The target is a SpoIIAA-like protein from Algoriphagus, and the sequence we use may be a single domain of it.

Target sequence: MEVNYSQEKGLISYVINGEITVDDMRQLQEARNQLATISALKVLAIVTSFKGYKSFKAMKDALLGDWRMLPRLSKYAMLTDSTWLRALIFILNLLVLKSELKAFPLRDRKLADRWLE

Its binding site is mostly helical. One stretch presents F56, M59, L63, D66, W67 and L70, another presents W84, L88, I91, L92 and L95, and a loop runs from F50 to S55. Against it we place a 71-residue minibinder, which meets the target with its second and third helices.

Starting binder: VIRDRYTKEELLRLFRRAAERIIRSLKSPRHRRRAERELELLMDWLDEIEDKRAYAFFQIFFLFHIGTYGQ

Structure prediction before any mutation:
Amino acid sequence: MEVNYSQEKGLISYVINGEITVDDMRQLQEARNQLATISALKVLAIVTSFKGYKSFKAMKDALLGDWRMLPRLSKYAMLTDSTWLRALIFILNLLVLKSELKAFPLRDRKLADRWLE
Amino acid sequence: VIRDRYTKEELLRLFRRAAERIIRSLKSPRHRRRAERELELLMDWLDEIEDKRAYAFFQIFFLFHIGTYGQ
Repeated sequence: MEVNYSQEKGLISYVINGEITVDDMRQLQEARNQLATISALKVLAIVTSFKGYKSFKAMKDALLGDWRMLPRLSKYAMLTDSTWLRALIFILNLLVLKSELKAFPLRDRKLADRWLE
Repeated sequence: VIRDRYTKEELLRLFRRAAERIIRSLKSPRHRRRAERELELLMDWLDEIEDKRAYAFFQIFFLFHIGTYGQ
């Protein structure tokens, strides 16, 4: 999985293309650890394809990682053309009180980048 | 608020019903069996978690995860 982070921007970005593995979650968690001092973390998830989790351990690692990050999360943008994932982000935004979550079409990268600023 | 009206057991039952509806809608027997196994593993794991806010977060992710098997 491609994972990038910027201490200066307080931003983690990553690309999901297909099934998520335990190794993918380890890479993402390492990026979160590199930004451990950031209390208003921003995330850009680029989802070209999502086919679920390769194993239950990958699912647990993803759920726990996301849950543990939430207290530090200020904004979460997901780039996706999936109406299924857009509905997921809408529902999660209603549940998560201290963070803003928003989905954008894949073509709207610039809008997502500006919204994260 | 609305969430405070439901016990842990009631939330788990409602989640299981929603998950089973999605699983029954899956056309692939392999995906149905995989989703059923994943549901049982998740239910066992959720049973050990005290924070009800984590329940809703994990449950919603799971419903959308197994929903991807129908795409």

All the structures and binding effects here are model predictions, and experiments might tell a different story. At each step we mutate the running best, initially this starting binder, and compare the variant with it. Mutated residues always belong to the binder, and the partners they touch to the target.

## Step 1: R3L, F58W, F64K, H65I

Binder R3 sits in a loop with no steady partner. On helix 3, F58 rests against target L63 and W67, and H65 against G52, Y53 and M59. F64 covers W84, A87, L88 and I91, with a backbone hydrogen bond to W84.

Computed binding goes down sharply, and no reliable bound arrangement emerges. Placing lysine on a hydrophobic patch is a plausible cause, but we cannot separate the four mutations.

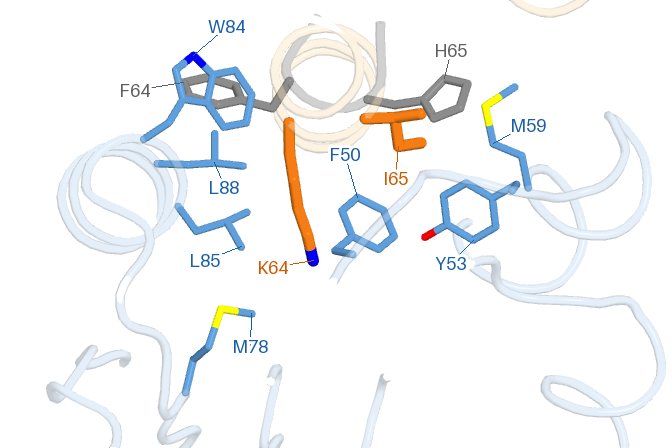
F64K and H65I, with old side chains in gray, new ones in orange, and target residues including Y53, M59, W84 and L88 in blue. In every panel, a dashed line is a polar contact in that particular model; the discussion ignores those that don't recur across predictions.

## Step 2: F58R

Now take binder F58 alone, the ring lying against target L63 and W67, and make it arginine.

The variant ranks far lower. R58 still reaches L63 but loses W67, as does binder R53. This hydrophobic spot probably suits a ring better than a charge.

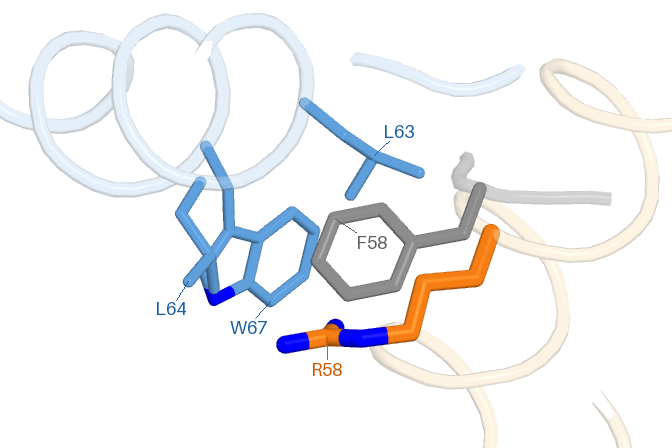
F58R beside target L63, L64 and W67.

## Step 3: L41K, A54R, H65Y, G67K

Binder L41, on helix 2, touches target F56. On helix 3, A54 meets W67, H65 meets G52, Y53 and M59, and G67 grazes W84.

The predicted effect is strongly negative, leaving the binder without a dependable placement. Three new positive charges beside aromatic residues may be a poor match, though the tyrosine could also be responsible.

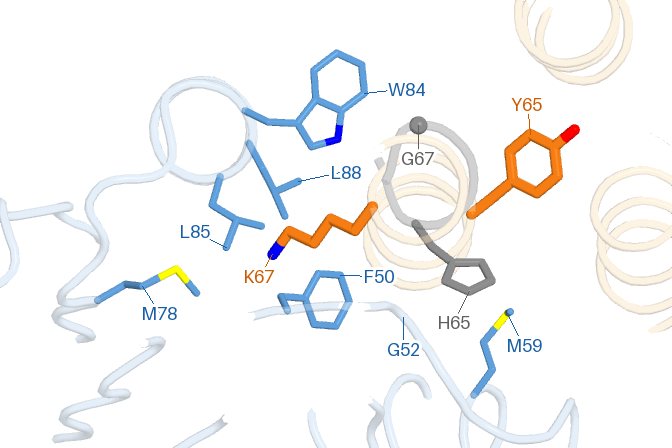
H65Y and G67K laid onto the earlier design's pose, near target F50, M59 and W84.

## Step 4: F64V

Valine replaces binder F64, which spans target W84, A87, L88 and I91.

This is predicted to impair binding. V64 keeps only L88, and the backbone hydrogen bond to W84 disappears. Valine is still hydrophobic, so the patch seems to need reach as well.

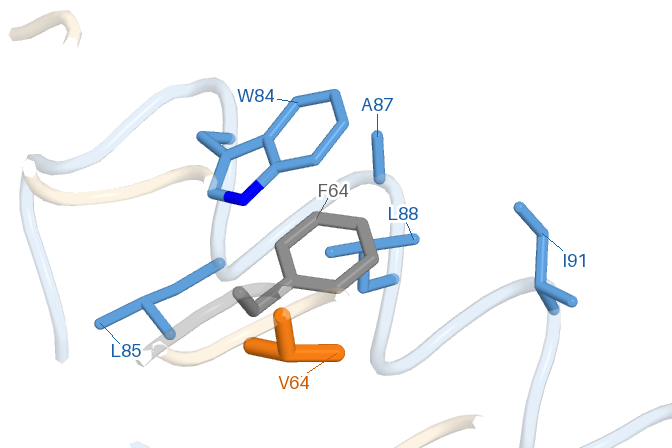
F64V among target W84, A87, L88 and I91.

## Step 5: R53I

Early in helix 3, binder R53 lies against target W67. Here it becomes isoleucine.

Computed binding goes down steeply, and the complex is too uncertain to read contacts from. Arginine can lay its long chain and flat charged end over a tryptophan, which a short, branched side chain probably cannot imitate.

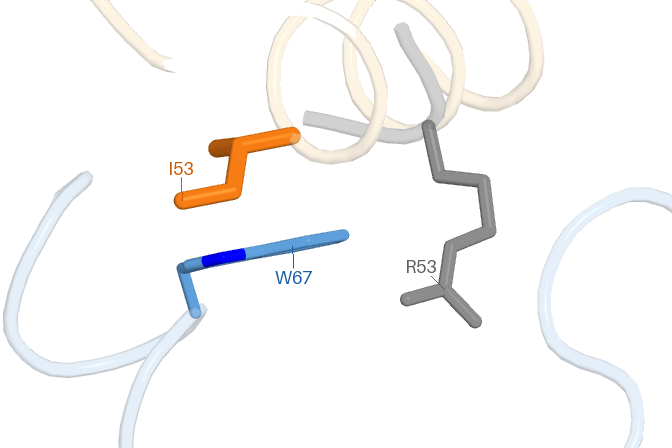
R53I laid onto the earlier design's pose, beside target W67.

## Step 6: W45M, F61A, H65Y, Q71T

Binder W45, on helix 2, covers target K60, L63 and L64. On helix 3, F61 bridges L63 and L88, and H65 contacts G52, Y53 and M59. The terminal Q71 brushes S82 and W84.

Together these rank far lower, with no trustworthy binding geometry. Replacing two large aromatics likely removes useful packing, but no single mutation can be blamed.

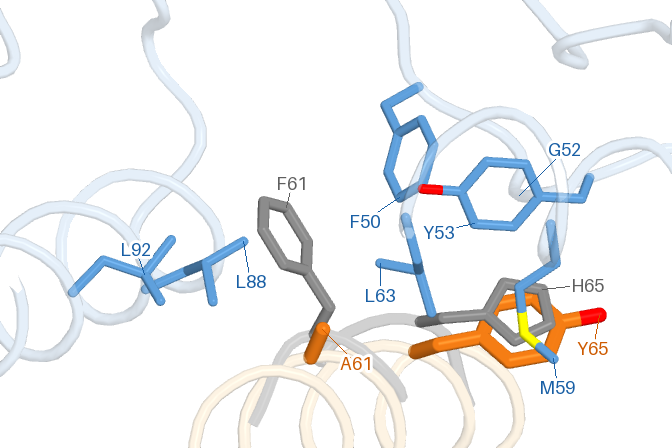
H65Y and F61A with target Y53, M59, L63 and L88.

## Step 7: I60V

Binder I60, on helix 3, only skims target L88, I91, L92 and L95. Valine shortens it by one carbon.

Computed binding is essentially unchanged, so we keep isoleucine. V60 settles against I91, suggesting that either side chain fits. The salt bridge from binder R34 to target E19 disappears at no evident cost.

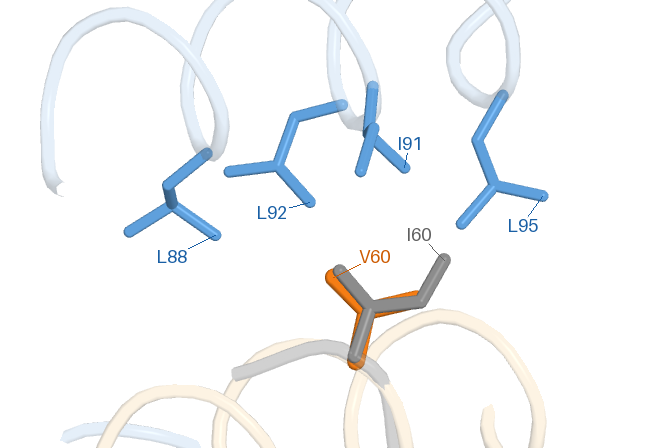
I60V facing target L88, I91, L92 and L95.

## Step 8: F61R

Next, arginine replaces binder F61, the ring between target L63 and L88.

The predicted effect is positive, and this variant becomes the running best. R61 keeps both leucine contacts while adding a salt bridge to target D66 and a hydrogen bond to Y53. Binder A56 and F57 also pick up target L95. The likely lesson is that arginine's carbon chain can do the packing while its tip finds polar partners, which R58 lacks in step 2.

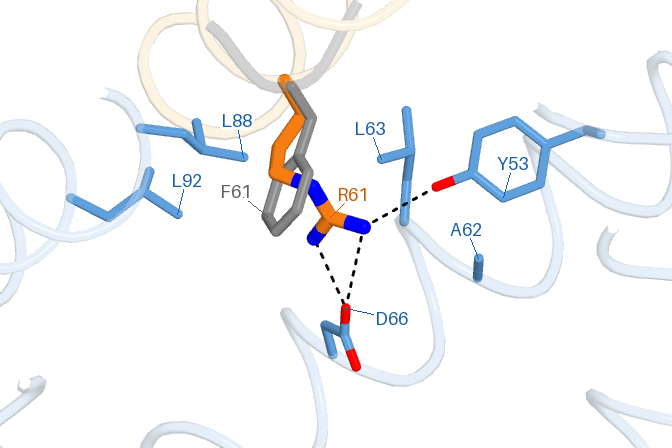
F61R with target Y53, L63, D66 and L88.

## Step 9: H65Y

With R61 in place, binder H65 touches target Y53 and M59. We now try tyrosine there on its own.

This is predicted to impair binding severely. The binder shifts, Y65 has no lasting contact, and the hydrogen bond from binder R61 to target Y53 is lost, along with the contact from binder R53 to W67. The larger ring may fit less well beside the target loop.

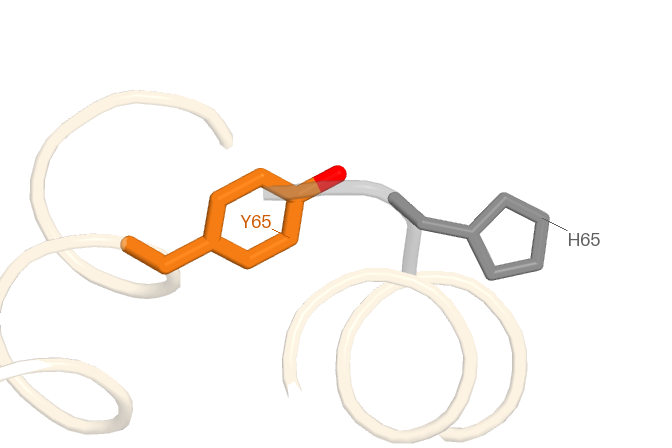
H65Y, with the old binder laid onto the new pose and no target residue close enough to draw.

## Step 10: Q59S

Binder Q59 lies on helix 3 without a steady target partner, and it becomes serine.

The predicted effect is neutral, and the running best stays. S59 finds no partner either, so the position appears to matter little to the interface.

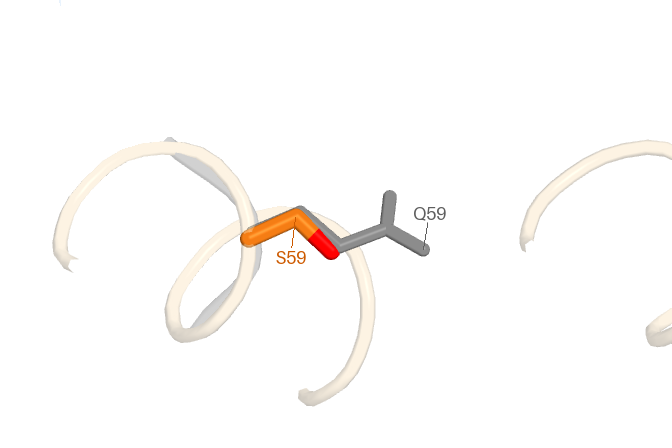
Q59S, with no target residue near enough to draw.

## Step 11: V1S

The binder's first residue, V1, lightly brushes target L97. It too is changed to serine.

The variant ranks about the same and is not kept. S1 makes no stable contact. Elsewhere, binder R34 and H65 gain hydrogen bonds to the target backbone at K54 and Y53, respectively, so extra modelled contacts need not mean a higher rank.

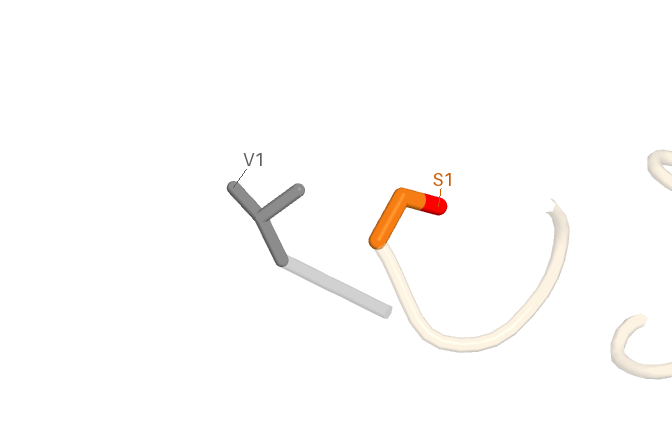
V1S, with the old binder laid onto the new pose and no target residue in drawing range.

## Step 12: V1S, R3V, F15A, Q59S

Both serines return, joined by mutations in the binder's opening loop and helix 1. Among the old residues, V1 grazes target L97, while R3, F15 and Q59 have no steady partners.

Computed binding goes up, and all four mutations pass into the running best. Of the new residues only V3 reaches the target, faintly, at L95. Binder I60 gains L95 as F57 releases it, and binder L42 leaves target F56. These contacts do not really explain the gain. Each serine is neutral alone, and neither R3V nor F15A is isolated, so the credit belongs to the combination.

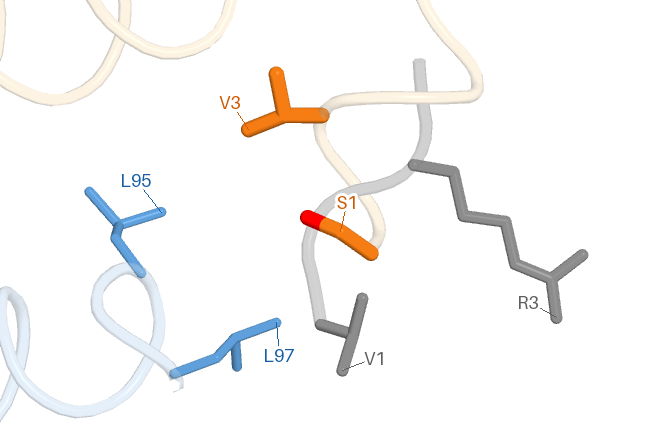
R3V and V1S near target L95 and L97.

## Step 13: R53L, A54I, H65Y, G67K

Binder R53 and A54 both lean on target W67, and G67 skims W84. H65 now contacts G52, Y53 and M59 and hydrogen-bonds to the Y53 backbone.

This set ranks much lower. Yet L53 and I54 still touch W67, L53 adds L95, K67 meets W84, and Y65 keeps histidine's packing partners. The losses include hydrogen bonds from binder positions 65 and 34 to the target loop. Those, or the missing arginine, may account for the drop.

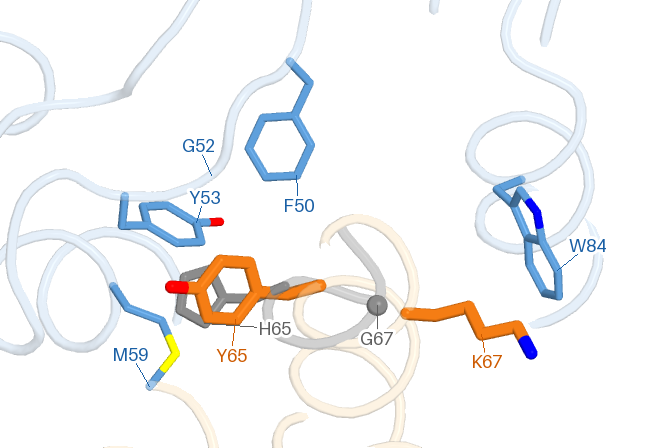
H65Y and G67K with target G52, Y53, M59 and W84.

## Step 14: D51N, R53K, F57M, F58N

All four binder residues border target W67, the loop residue D51 only faintly. F57 also touches D66, L70 and L92, and F58 touches L63 and L64.

The predicted effect is heavily negative, and no convincing complex forms. Losing both rings around W67 is a likely reason, though their share is not isolated.

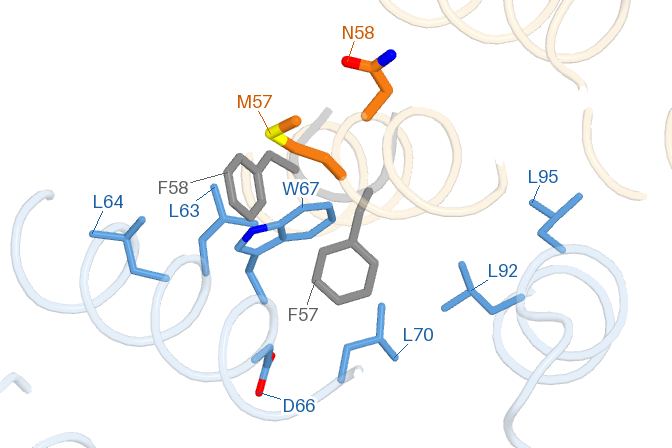
F57M and F58N among target L63, W67, L70 and L92.

## Step 15: A54S

Serine adds a hydroxyl to binder A54, which sits against target W67.

Computed binding holds level, and alanine stays. S54 keeps the contact, probably because it is nearly as small.

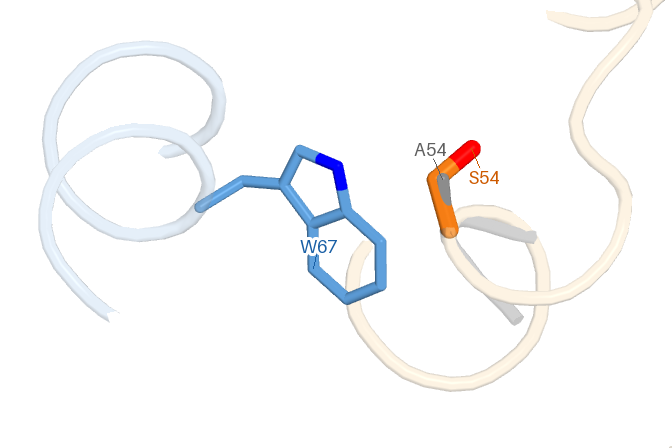
A54S beside target W67.

## Step 16: L41S

On helix 2, binder L41 rests on target F56, and we swap it for serine.

The ranking hardly moves, so the running best keeps leucine. S41 still touches F56, suggesting that this contact does not depend on a large hydrophobic side chain.

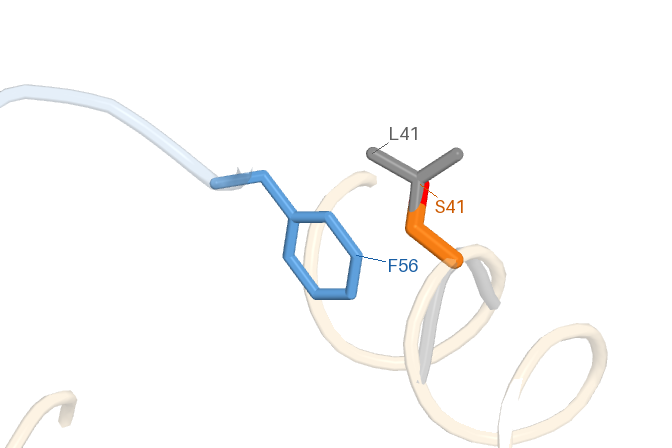
L41S beside target F56.

## Step 17: R33T, W45F, F58L, H65Y

Binder R33, on helix 2, has no regular partner. W45 meets target K60 and L63, F58 meets L63, L64 and W67, and H65 holds G52, Y53 and M59.

The group is predicted to impair binding greatly, and the binder's placement becomes uncertain. H65Y could be enough, given step 9, so we cannot judge the smaller side chains at 45 and 58.

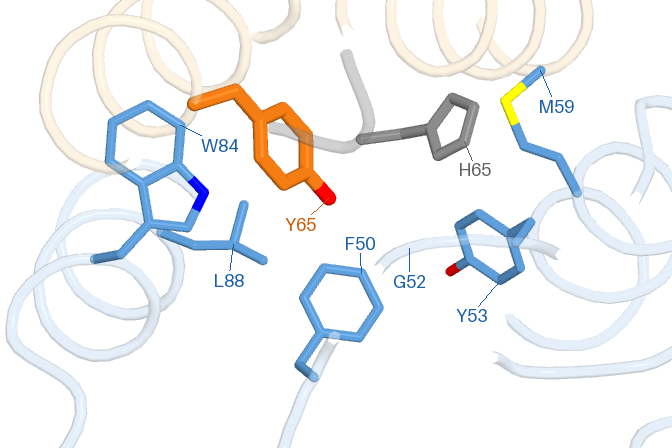
H65Y laid onto the earlier design's pose, near target G52, Y53 and M59.

## Step 18: V3M, R34Y, G67Y, T68M

Binder V3 grazes target L95, and R34, on helix 2, hydrogen-bonds to the backbone of Y53 and K54. Late in helix 3, G67 brushes W84 and T68 lies against F50 and K51.

Computed binding goes down a long way. M3 and Y34 have no steady partners, while Y67 and M68 both meet W84, with M68 also keeping F50. The hydrogen bonds from binder positions 34, 64 and 65 all vanish. Added bulk may be displacing polar contacts, although we cannot assign that to one mutation.

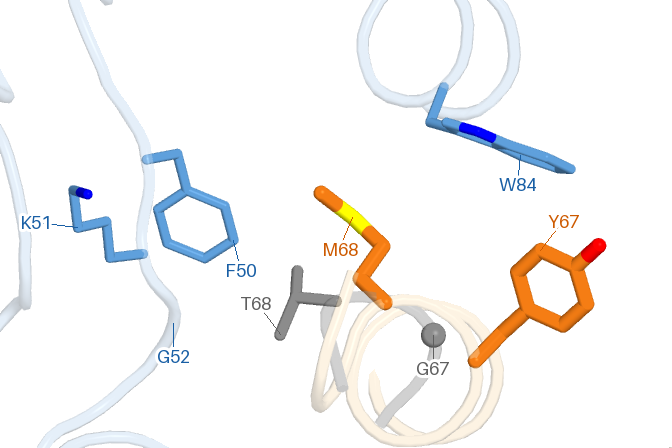
T68M and G67Y with target F50, K51, G52 and W84.

## The design and its target

The overall best is the design from step 12, carrying F61R together with V1S, R3V, F15A and Q59S. It ranks far higher than the start, and its interface is predicted with confidence.

Final binder: SIVDRYTKEELLRLARRAAERIIRSLKSPRHRRRAERELELLMDWLDEIEDKRAYAFFSIRFLFHIGTYGQ

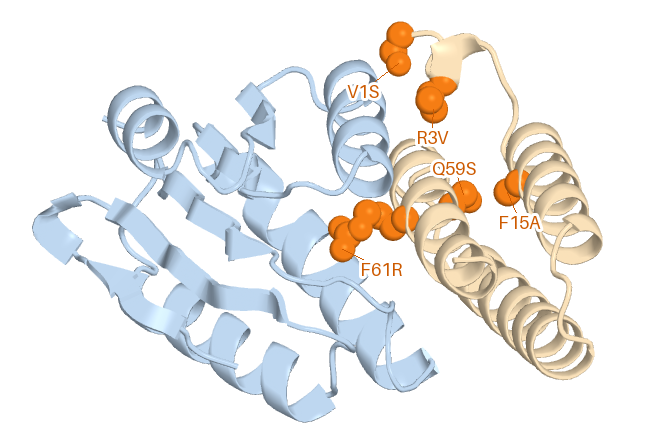
The whole final complex, with the target in pale blue, the binder in pale orange and side chains that differ from the start as orange spheres.

So what does this target want? The predictions favor a binder whose helix 3 lays aromatic rings across the hydrophobic site, with F57 and F58 around target W67 and F64 over target W84, A87, L88 and I91. Binder W45 adds packing from helix 2, though it is never tested alone.

They also favor a few well-placed polar side chains on the binder: arginine at 53 against target W67, arginine at 61 reaching target D66 and Y53, and histidine at 65 beside the target loop. There is room for serine at binder positions 41, 54 and 59, and for valine at 60.

To preserve predicted binding, avoid arginine at 58, a short side chain such as valine at 64, isoleucine at 53 and tyrosine at 65. Where the binder meets hydrophobic surface, keep the broad rings, and introduce a charge only where the target offers it a partner.